# Reshaping a minibinder against signal peptidase I

The starting design is a helical, 82-residue minibinder that rests mainly against loops of an Actinomycetes signal peptidase I. All structures and outcomes here are computed by a structural model and, though plausible, have not been verified by measurement.

Target: MKRRVWLVPAGGVLAAALSLWWVRRSYLVATVDGPSMQPALRPGDRLLVRRTGRVRAGQIVVVKITDPPAQDGLPPEVEPGREGEVPEKPDHPGWRLLVKRAVAVPGDPVPRQDFPALRDVPDRVVPRGALVVRGDNSASSWDSRDFGFVRGDELVGVMVRRMPAR

Starting design: SDYSIEELIELIVKYPNNEKYRKLAGEYLKELFEKMKEKFKDNKDIQERVERMEKIFKESGSENYFLLRRMSAFALKIVKSN

Predicted complex (target, then binder):
């Protein structure tokens, strides 16, 4: 019984499948929420974001910021409901994505003059695994002026394309 | 007000879906920002940071859970360290 062997299409299909899988793992779409990047980005703009830890100064980045730990607040003085009642789960995640511009990257001088949260850090240059970010709409941005360095595990990726809302 | 801001933060953490607690915390935080601007009137960095927080708070609404948490933590850190 003869077997027919098809060699060419199998290699091309595998390469296409691996390429598509790698693209899906390497990119995401984020939607701009809020005014902090105006006028460069407007609320409702969609961003194609490459998942990467490599950032150049001037690039637009997406960072993941978590809520402060609950222990920053005092225990409630008021009983949280009836005896045996379980506290509610929040109906939103304990983190938020922010879209900001990278001002300084590892090896750059720490920008102290305009960044009060960085004025007293001991570092002369931005350390490995850290980033300094700022919103383009400076009066309406919560950024490294307030919270200092962004850690590398908080970096989601770099915007590679803006897709404006209609 | 019957609550301190620390008490209101703890209530909004424990009951994050309770609109009443978020409203109370938001009102108290607005008053606290005004007091901080007066207390730290000679500290330009604190003045600018508080003014930006107020603007963001007004733009996003005083009942936004994440903003209440972050702004309250900022305020407590400044007040406790000074």
């Amino acid at each position: 019984m003869k077997r027919r062997v098809w060699l060419v299409p199998a290699g091309g299909v595998l390469a296409a499948a691996l390429s598509l899988w790698w693209v899906r793992r390497s990119y995401l779409v984020a939607t701009v929420d809020g005014p902090s990047m105006q006028p460069a980005l407007r609320p409702g703009d969609r961003l194609l974001v490459r998942r990467t830890g490599r950032v150049r100064a001037g690039q637009i980045v997406v960072v993941k910021i978590t809520d402060p730990p609950a222990q920053d607040g005092l225990p409630p003085e008021v009983e949280p409901g009836r005896e045996g009642e379980v506290p509610e789960k929040p109906d939103h995640p304990g983190w938020r994505l922010l879209v900001k511009r990278a001002v300084a990257v590892p090896g750059d001088p720490v920008p102290r003059q305009d960044f009060p949260a960085l004025r007293d850090v001991p570092d002369r240059v931005v350390p490995r695994g850290a980033l300094v970010v700022r919103g383009d709409n400076s009066a309406s941005s919560w950024d490294s002026r307030d919270f200092g360095f962004v850690r590398g595990d908080e970096l989601v990726g770099v915007m590679v394309r803006r897709m404006p809302a209609r | 007000s019957d609550y301190s801001i620390e008490e209101l933060i703890e209530l909004i953490v424990k009951y994050p879906n309770n609109e009443k607690y978020r409203k109370l915390a938001g009102e108290y935080l607005k008053e606290l920002f005004e007091k901080m601007k007066e207390k730290f009137k000679d500290n330009k960095d604190i003045q600018e940071r508080v003014e930006r927080m107020e603007k963001i708070f007004k733009e996003s609404g005083s009942e936004n859970y994440f903003l209440l948490r972050r702004m309250s933590a900022f305020a407590l850190k400044i007040v406790k360290s000074n």

On binder helix 3, Asp45 pairs with target Arg119, Arg49 and Arg52 pair with target Asp146, and Ile56 lies along target Ser140, Ser141 and Trp142. On helix 4, Tyr65 meets target His92, Phe66 leans on target Trp95 and Arg96, and Arg70 hydrogen-bonds to the backbone of target Thr66 while touching target Pro68 and Trp142.

Each mutant is made from, and compared with, the best design so far. Residues belong to the binder unless marked as the target's.

## Mutant 1

What do Ile56→Val and Phe66→Asn do?

Prediction: The modelled interface deteriorates sharply, and the binder cannot be placed reliably. Both mutations remove nonpolar surface, which probably loosens packing against target Trp142 and Trp95.

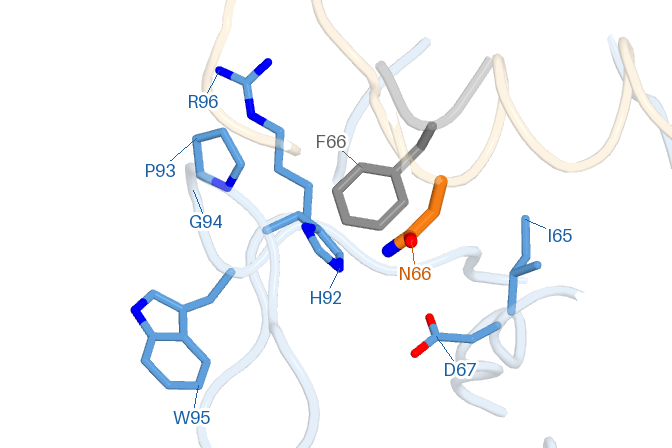
Phe66→Asn near target Trp95 and Arg96, with the old side chain gray, the new one orange and target residues blue. Dashes in these pictures mark polar contacts in a single prediction; the discussion ignores those that don't recur across predictions.

## Mutant 2

How do Arg69→Phe and Arg70→Gln fare?

Prediction: The pair is predicted to be neutral and is not kept. Phe69 settles against target Asp67 and Pro68, which Arg69 only grazed. Gln70 still meets target Trp142 but loses arginine's backbone hydrogen bond and its contact with target Pro68. Gains and losses may cancel.

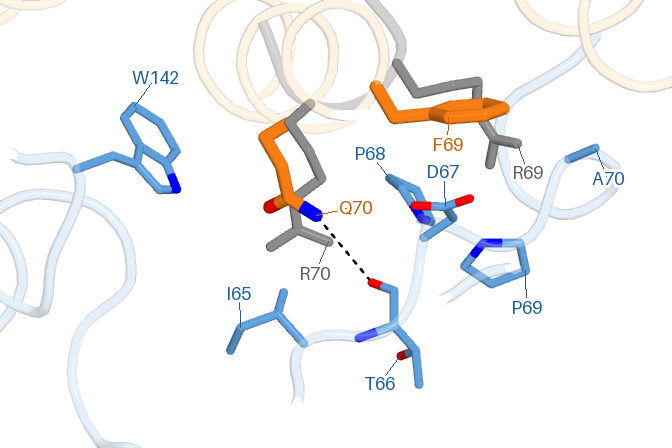
Arg69→Phe and Arg70→Gln beside target Asp67, Pro68 and Trp142.

## Mutant 3

What follows from Arg70→Pro with Leu76→Lys?

Prediction: This mutant ranks lower, and its placement is uncertain. Proline cannot donate arginine's hydrogen bond to target Thr66 and may distort helix 4. Leu76 only brushed target Asp72, though its replacement could also matter.

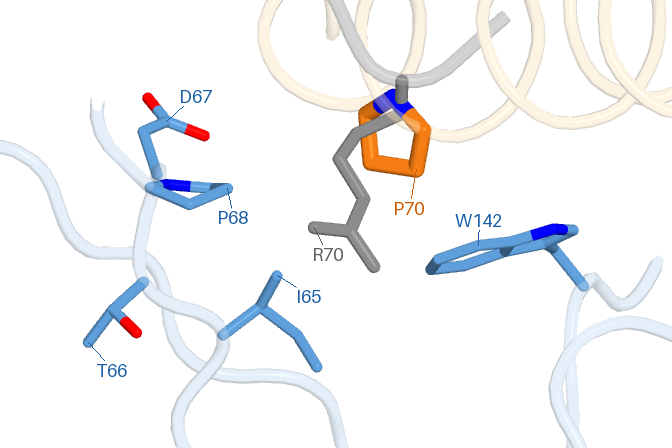
Arg70→Pro near target Thr66, Pro68 and Trp142.

## Mutant 4

What is the effect of Asp45→Tyr and Arg69→Leu?

Prediction: They are predicted to be harmful, leaving no dependable pose. Arg69 made little contact, so the likelier cause is that uncharged tyrosine cannot keep the salt bridge to target Arg119.

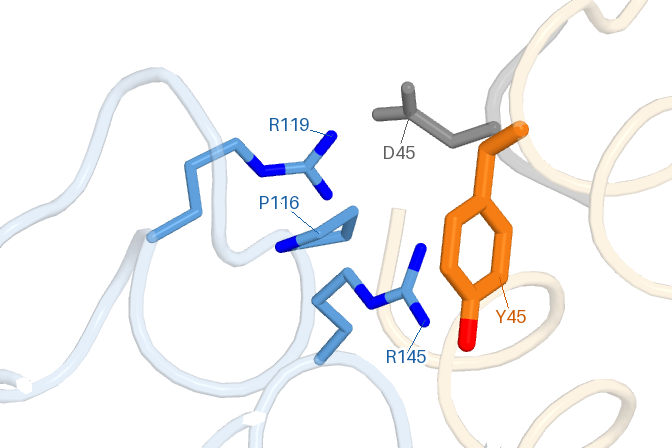
Asp45→Tyr near target Pro116 and Arg119.

## Mutant 5

How does Glu10→Val with Phe66→Asn compare?

Prediction: The modelled interface deteriorates, with no clear docking arrangement. Glu10 touched target Pro75, and Phe66 covered target Trp95 and Arg96. Small, polar asparagine is probably a poor substitute for that ring.

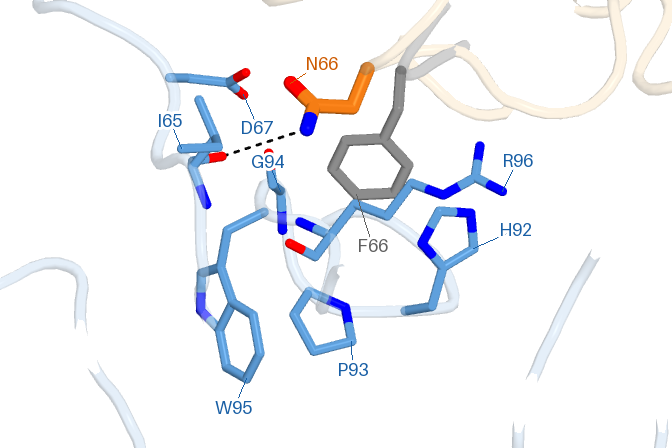
Phe66→Asn among target Ile65, Trp95 and Arg96.

## Mutant 6

What happens with Glu7→Ser and Glu59→Pro?

Prediction: The pair is predicted to be strongly deleterious, and the pose becomes uncertain. Glu7 had no lasting contact, whereas Glu59 hydrogen-bonded to target Ser140. Proline cannot make that bond and may disrupt helix 3.

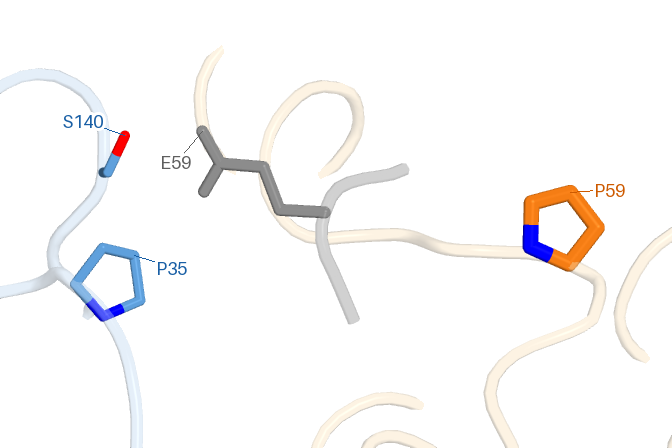
Glu59→Pro, overlaid on the earlier pose, near target Pro35 and Ser140.

## Mutant 7

Where does Pro16→Ile with Asp45→Leu rank?

Prediction: It ranks about level and is set aside. Leu45 keeps touching target Pro116 but gives up the bridge to target Arg119. Ile16 reaches target Glu77, and Arg69 gains bridges to target Asp72 and Glu77. These may compensate, or lost charge may not fully explain mutant 4.

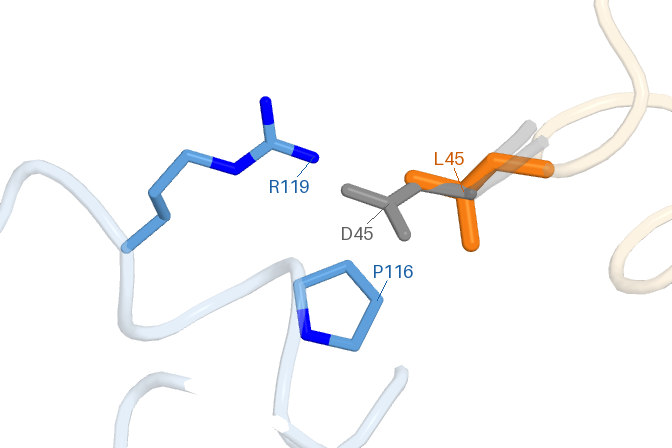
Asp45→Leu beside target Pro116 and Arg119.

## Mutant 8

What comes of Glu7→His and Phe66→Leu?

Prediction: The mutant ranks lower and has no trustworthy pose. With Glu7 off the interface, suspicion falls on leucine, which is nonpolar but lacks the flat face that phenylalanine offered target Trp95 and Arg96.

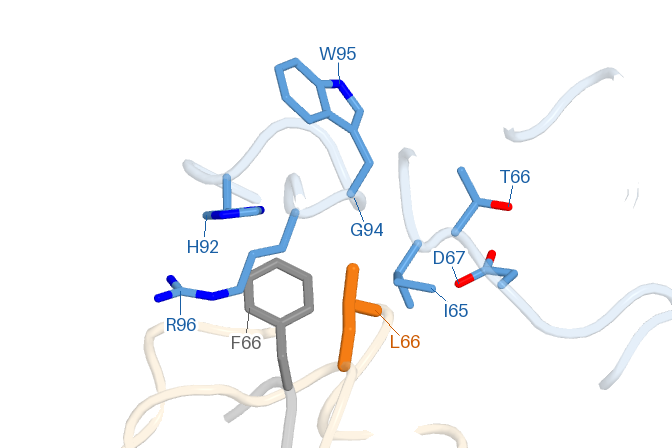
Phe66→Leu near target Ile65, Trp95 and Arg96.

## Mutant 9

How does the design respond to Pro16→Val and Phe66→Gly?

Prediction: The modelled interface deteriorates greatly, and no reliable placement emerges. Pro16 had no steady partner. Glycine removes the entire side chain facing target Trp95 and Arg96 and may also loosen helix 4.

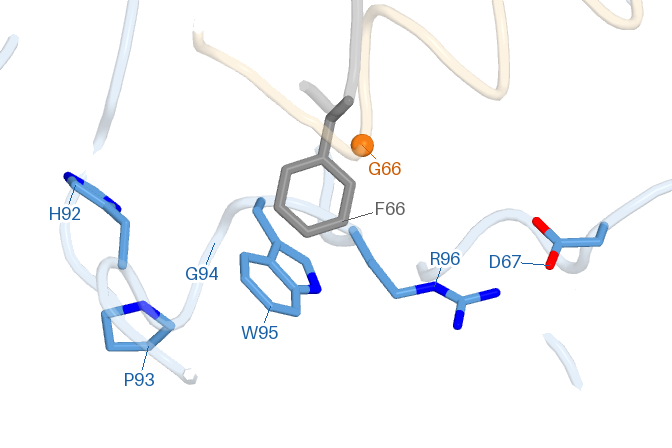
Phe66→Gly near target His92, Trp95 and Arg96.

## Mutant 10

What do Asn64→Asp and Arg70→Gln do together?

Prediction: The modelled interface improves greatly, and both mutations are carried forward. Asn64 scarcely reached target Arg96, but negatively charged Asp64 forms a salt bridge with it. Gln70 retains arginine's contacts, and its amide adds a hydrogen bond to target Trp142. Elsewhere, contacts with target Asp91 and the backbone of target Trp95 appear, while those with target Pro75 and Pro80 go. Gln70 was part of a neutral pair in mutant 2, which hints at Asp64, but neither mutation is tested alone.

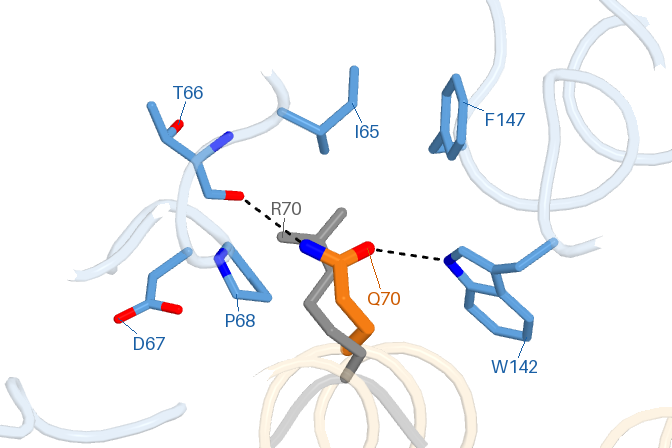
Arg70→Gln among target Thr66, Pro68 and Trp142.

## Mutant 11

What follows from Met53→Phe and Phe74→Val?

Prediction: The pair is predicted to be beneficial and joins the best design so far. Both positions still touch target Trp142, although Val74 drops phenylalanine's contact with target Asp146. Tyr65 also reaches target Asp67, while a few other contacts lapse. Adding one ring while removing another may fit the tryptophan better, but the contacts alone do not explain the gain.

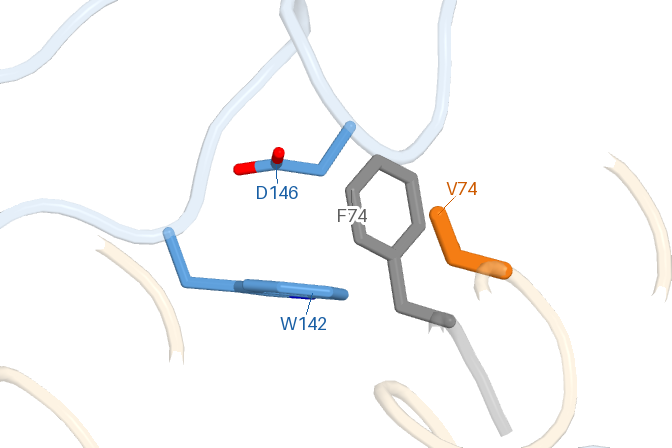
Phe74→Val beside target Trp142 and Asp146.

## Mutant 12

How do Leu24→Ile and Phe66→Trp fare?

Prediction: They are predicted to be harmless, but are not kept. Position 24 stays off the interface. Phe66 by now nestles among target Ile65, Arg96, Leu98 and Trp142. Tryptophan preserves these contacts, adding target Trp95 and a hydrogen bond to the backbone of target Ile65. However, the binder shifts and Arg22 loses its bridge to target Asp91, perhaps offsetting the gains.

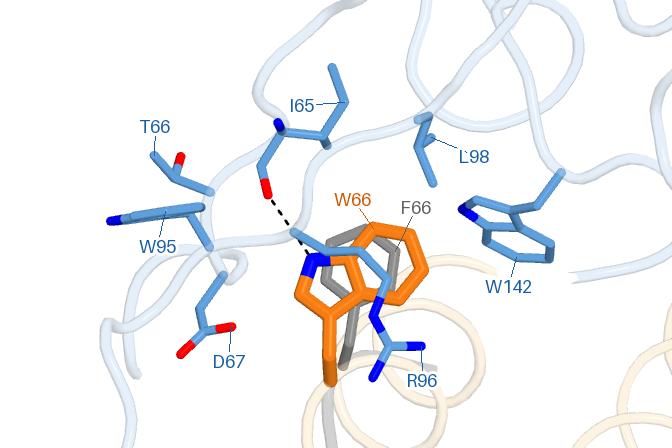
Phe66→Trp among target Ile65, Trp95, Arg96, Leu98 and Trp142.

## Mutant 13

What is the effect of Arg52→Glu with Gln70→Val?

Prediction: This mutant ranks far lower and cannot be docked with confidence. Arg52 paired with target Asp146, which glutamate would probably repel. Valine's side chain cannot make glutamine's hydrogen bonds to target Thr66 and Trp142. Either loss could be responsible.

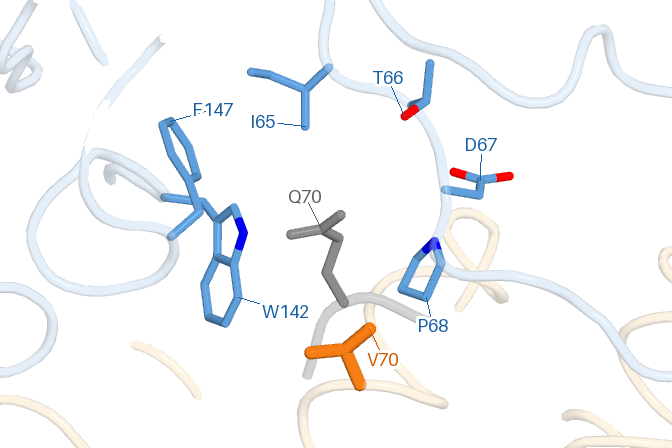
Gln70→Val, overlaid on the earlier pose, near target Thr66 and Trp142.

## Mutant 14

What happens with Asn17→Lys and Glu48→Lys?

Prediction: The ranking hardly moves, and neither is kept. Lys17 touches target Pro90 as asparagine did, and position 48 still has no steady partner. Asp45 loses its bridge to target Arg119, again suggesting that this bridge is dispensable.

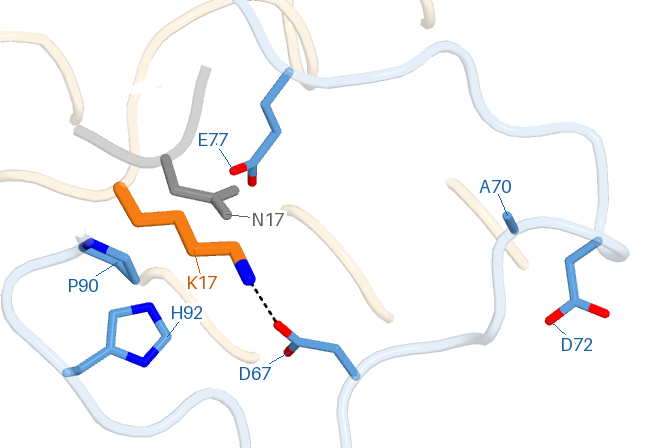
Asn17→Lys near target Glu77, Pro90 and His92.

## Mutant 15

How does Asp45→Tyr with Tyr65→Phe compare?

Prediction: The combination is predicted to be very harmful. Tyr45 loses touch with target Arg119, and Phe65 only skims target Asp67 and His92. The binder shifts, separating Phe66 from target Leu98 and Arg22 from target Asp91. The Tyr65 hydroxyl may help seat its ring, but Tyr45 also featured in lower-ranked mutant 4, so the cause is unresolved.

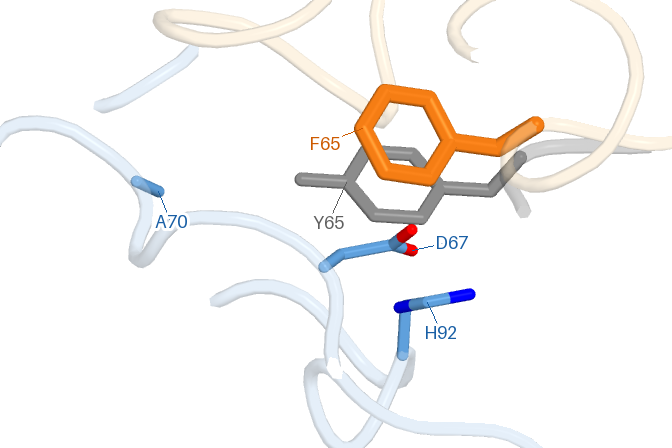
Tyr65→Phe near target Asp67 and His92.

## Mutant 16

What comes of Arg52→Asp and Met71→Leu?

Prediction: The modelled interface deteriorates severely, leaving the pose in doubt. As in mutant 13, an acid replaces the partner of target Asp146, and it probably also forfeits the hydrogen bond to the backbone of target Ser141. Branched leucine may fit target Trp142 less well than flexible Met71 did.

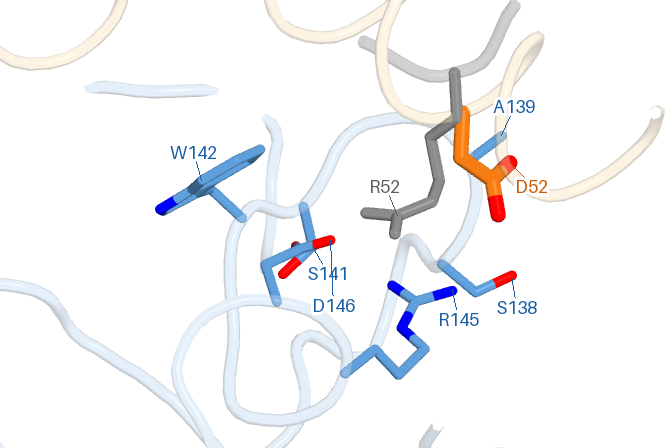
Arg52→Asp, overlaid on the earlier pose, near target Ser141, Arg145 and Asp146.

## Mutant 17

Where does Tyr65→Arg with Gln70→Val rank?

Prediction: It ranks much lower. Arg65 loses tyrosine's contacts with target Asp67 and His92. Val70 still touches target Trp142, but without glutamine's hydrogen bonds. The binder shifts, and new contacts elsewhere apparently cannot compensate.

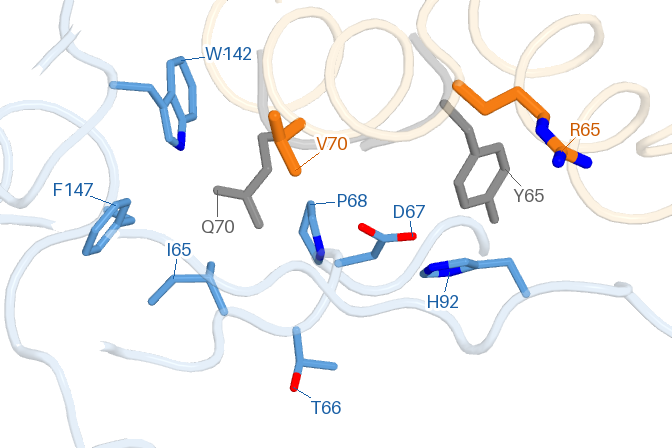
Tyr65→Arg and Gln70→Val near target Thr66, Asp67, His92 and Trp142.

## The best design

Mutant 11 is the best overall and ranks far higher than the start, with a confidently predicted interface. It carries Met53→Phe, Asn64→Asp, Arg70→Gln and Phe74→Val.

Final design: SDYSIEELIELIVKYPNNEKYRKLAGEYLKELFEKMKEKFKDNKDIQERVERFEKIFKESGSEDYFLLRQMSAVALKIVKSN

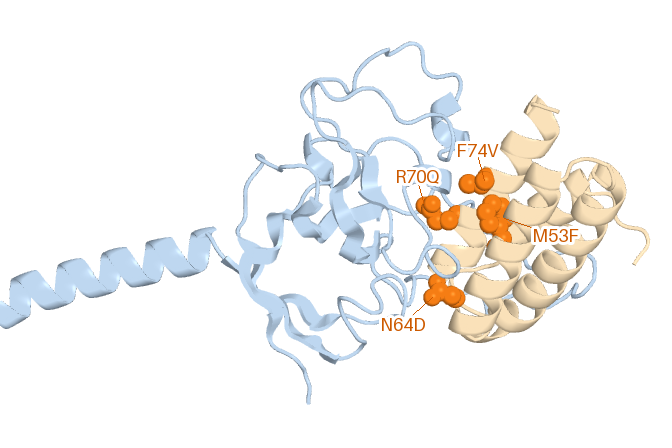
The final complex, with the target pale blue, the binder pale orange and side chains that differ from the start as orange spheres.

## What this target wants

The predictions favor nonpolar side chains around target Trp142, supplied by Phe53, Ile56, Phe66, Met71 and Val74, with an aromatic ring, phenylalanine or tryptophan, at position 66. Around this core they favor matched polar partners: Arg52 for target Asp146, Asp64 for target Arg96, Glu59 for target Ser140, and Gln70 for target Thr66 and Trp142. Tyr65 covers target Asp67 and His92.

Because the mutations come in pairs, individual preferences remain inferences. The predictions argue against small or nonaromatic residues at 66, acids at 52, valine at 70, tyrosine at 45, replacing Tyr65, and proline in the contacting helices.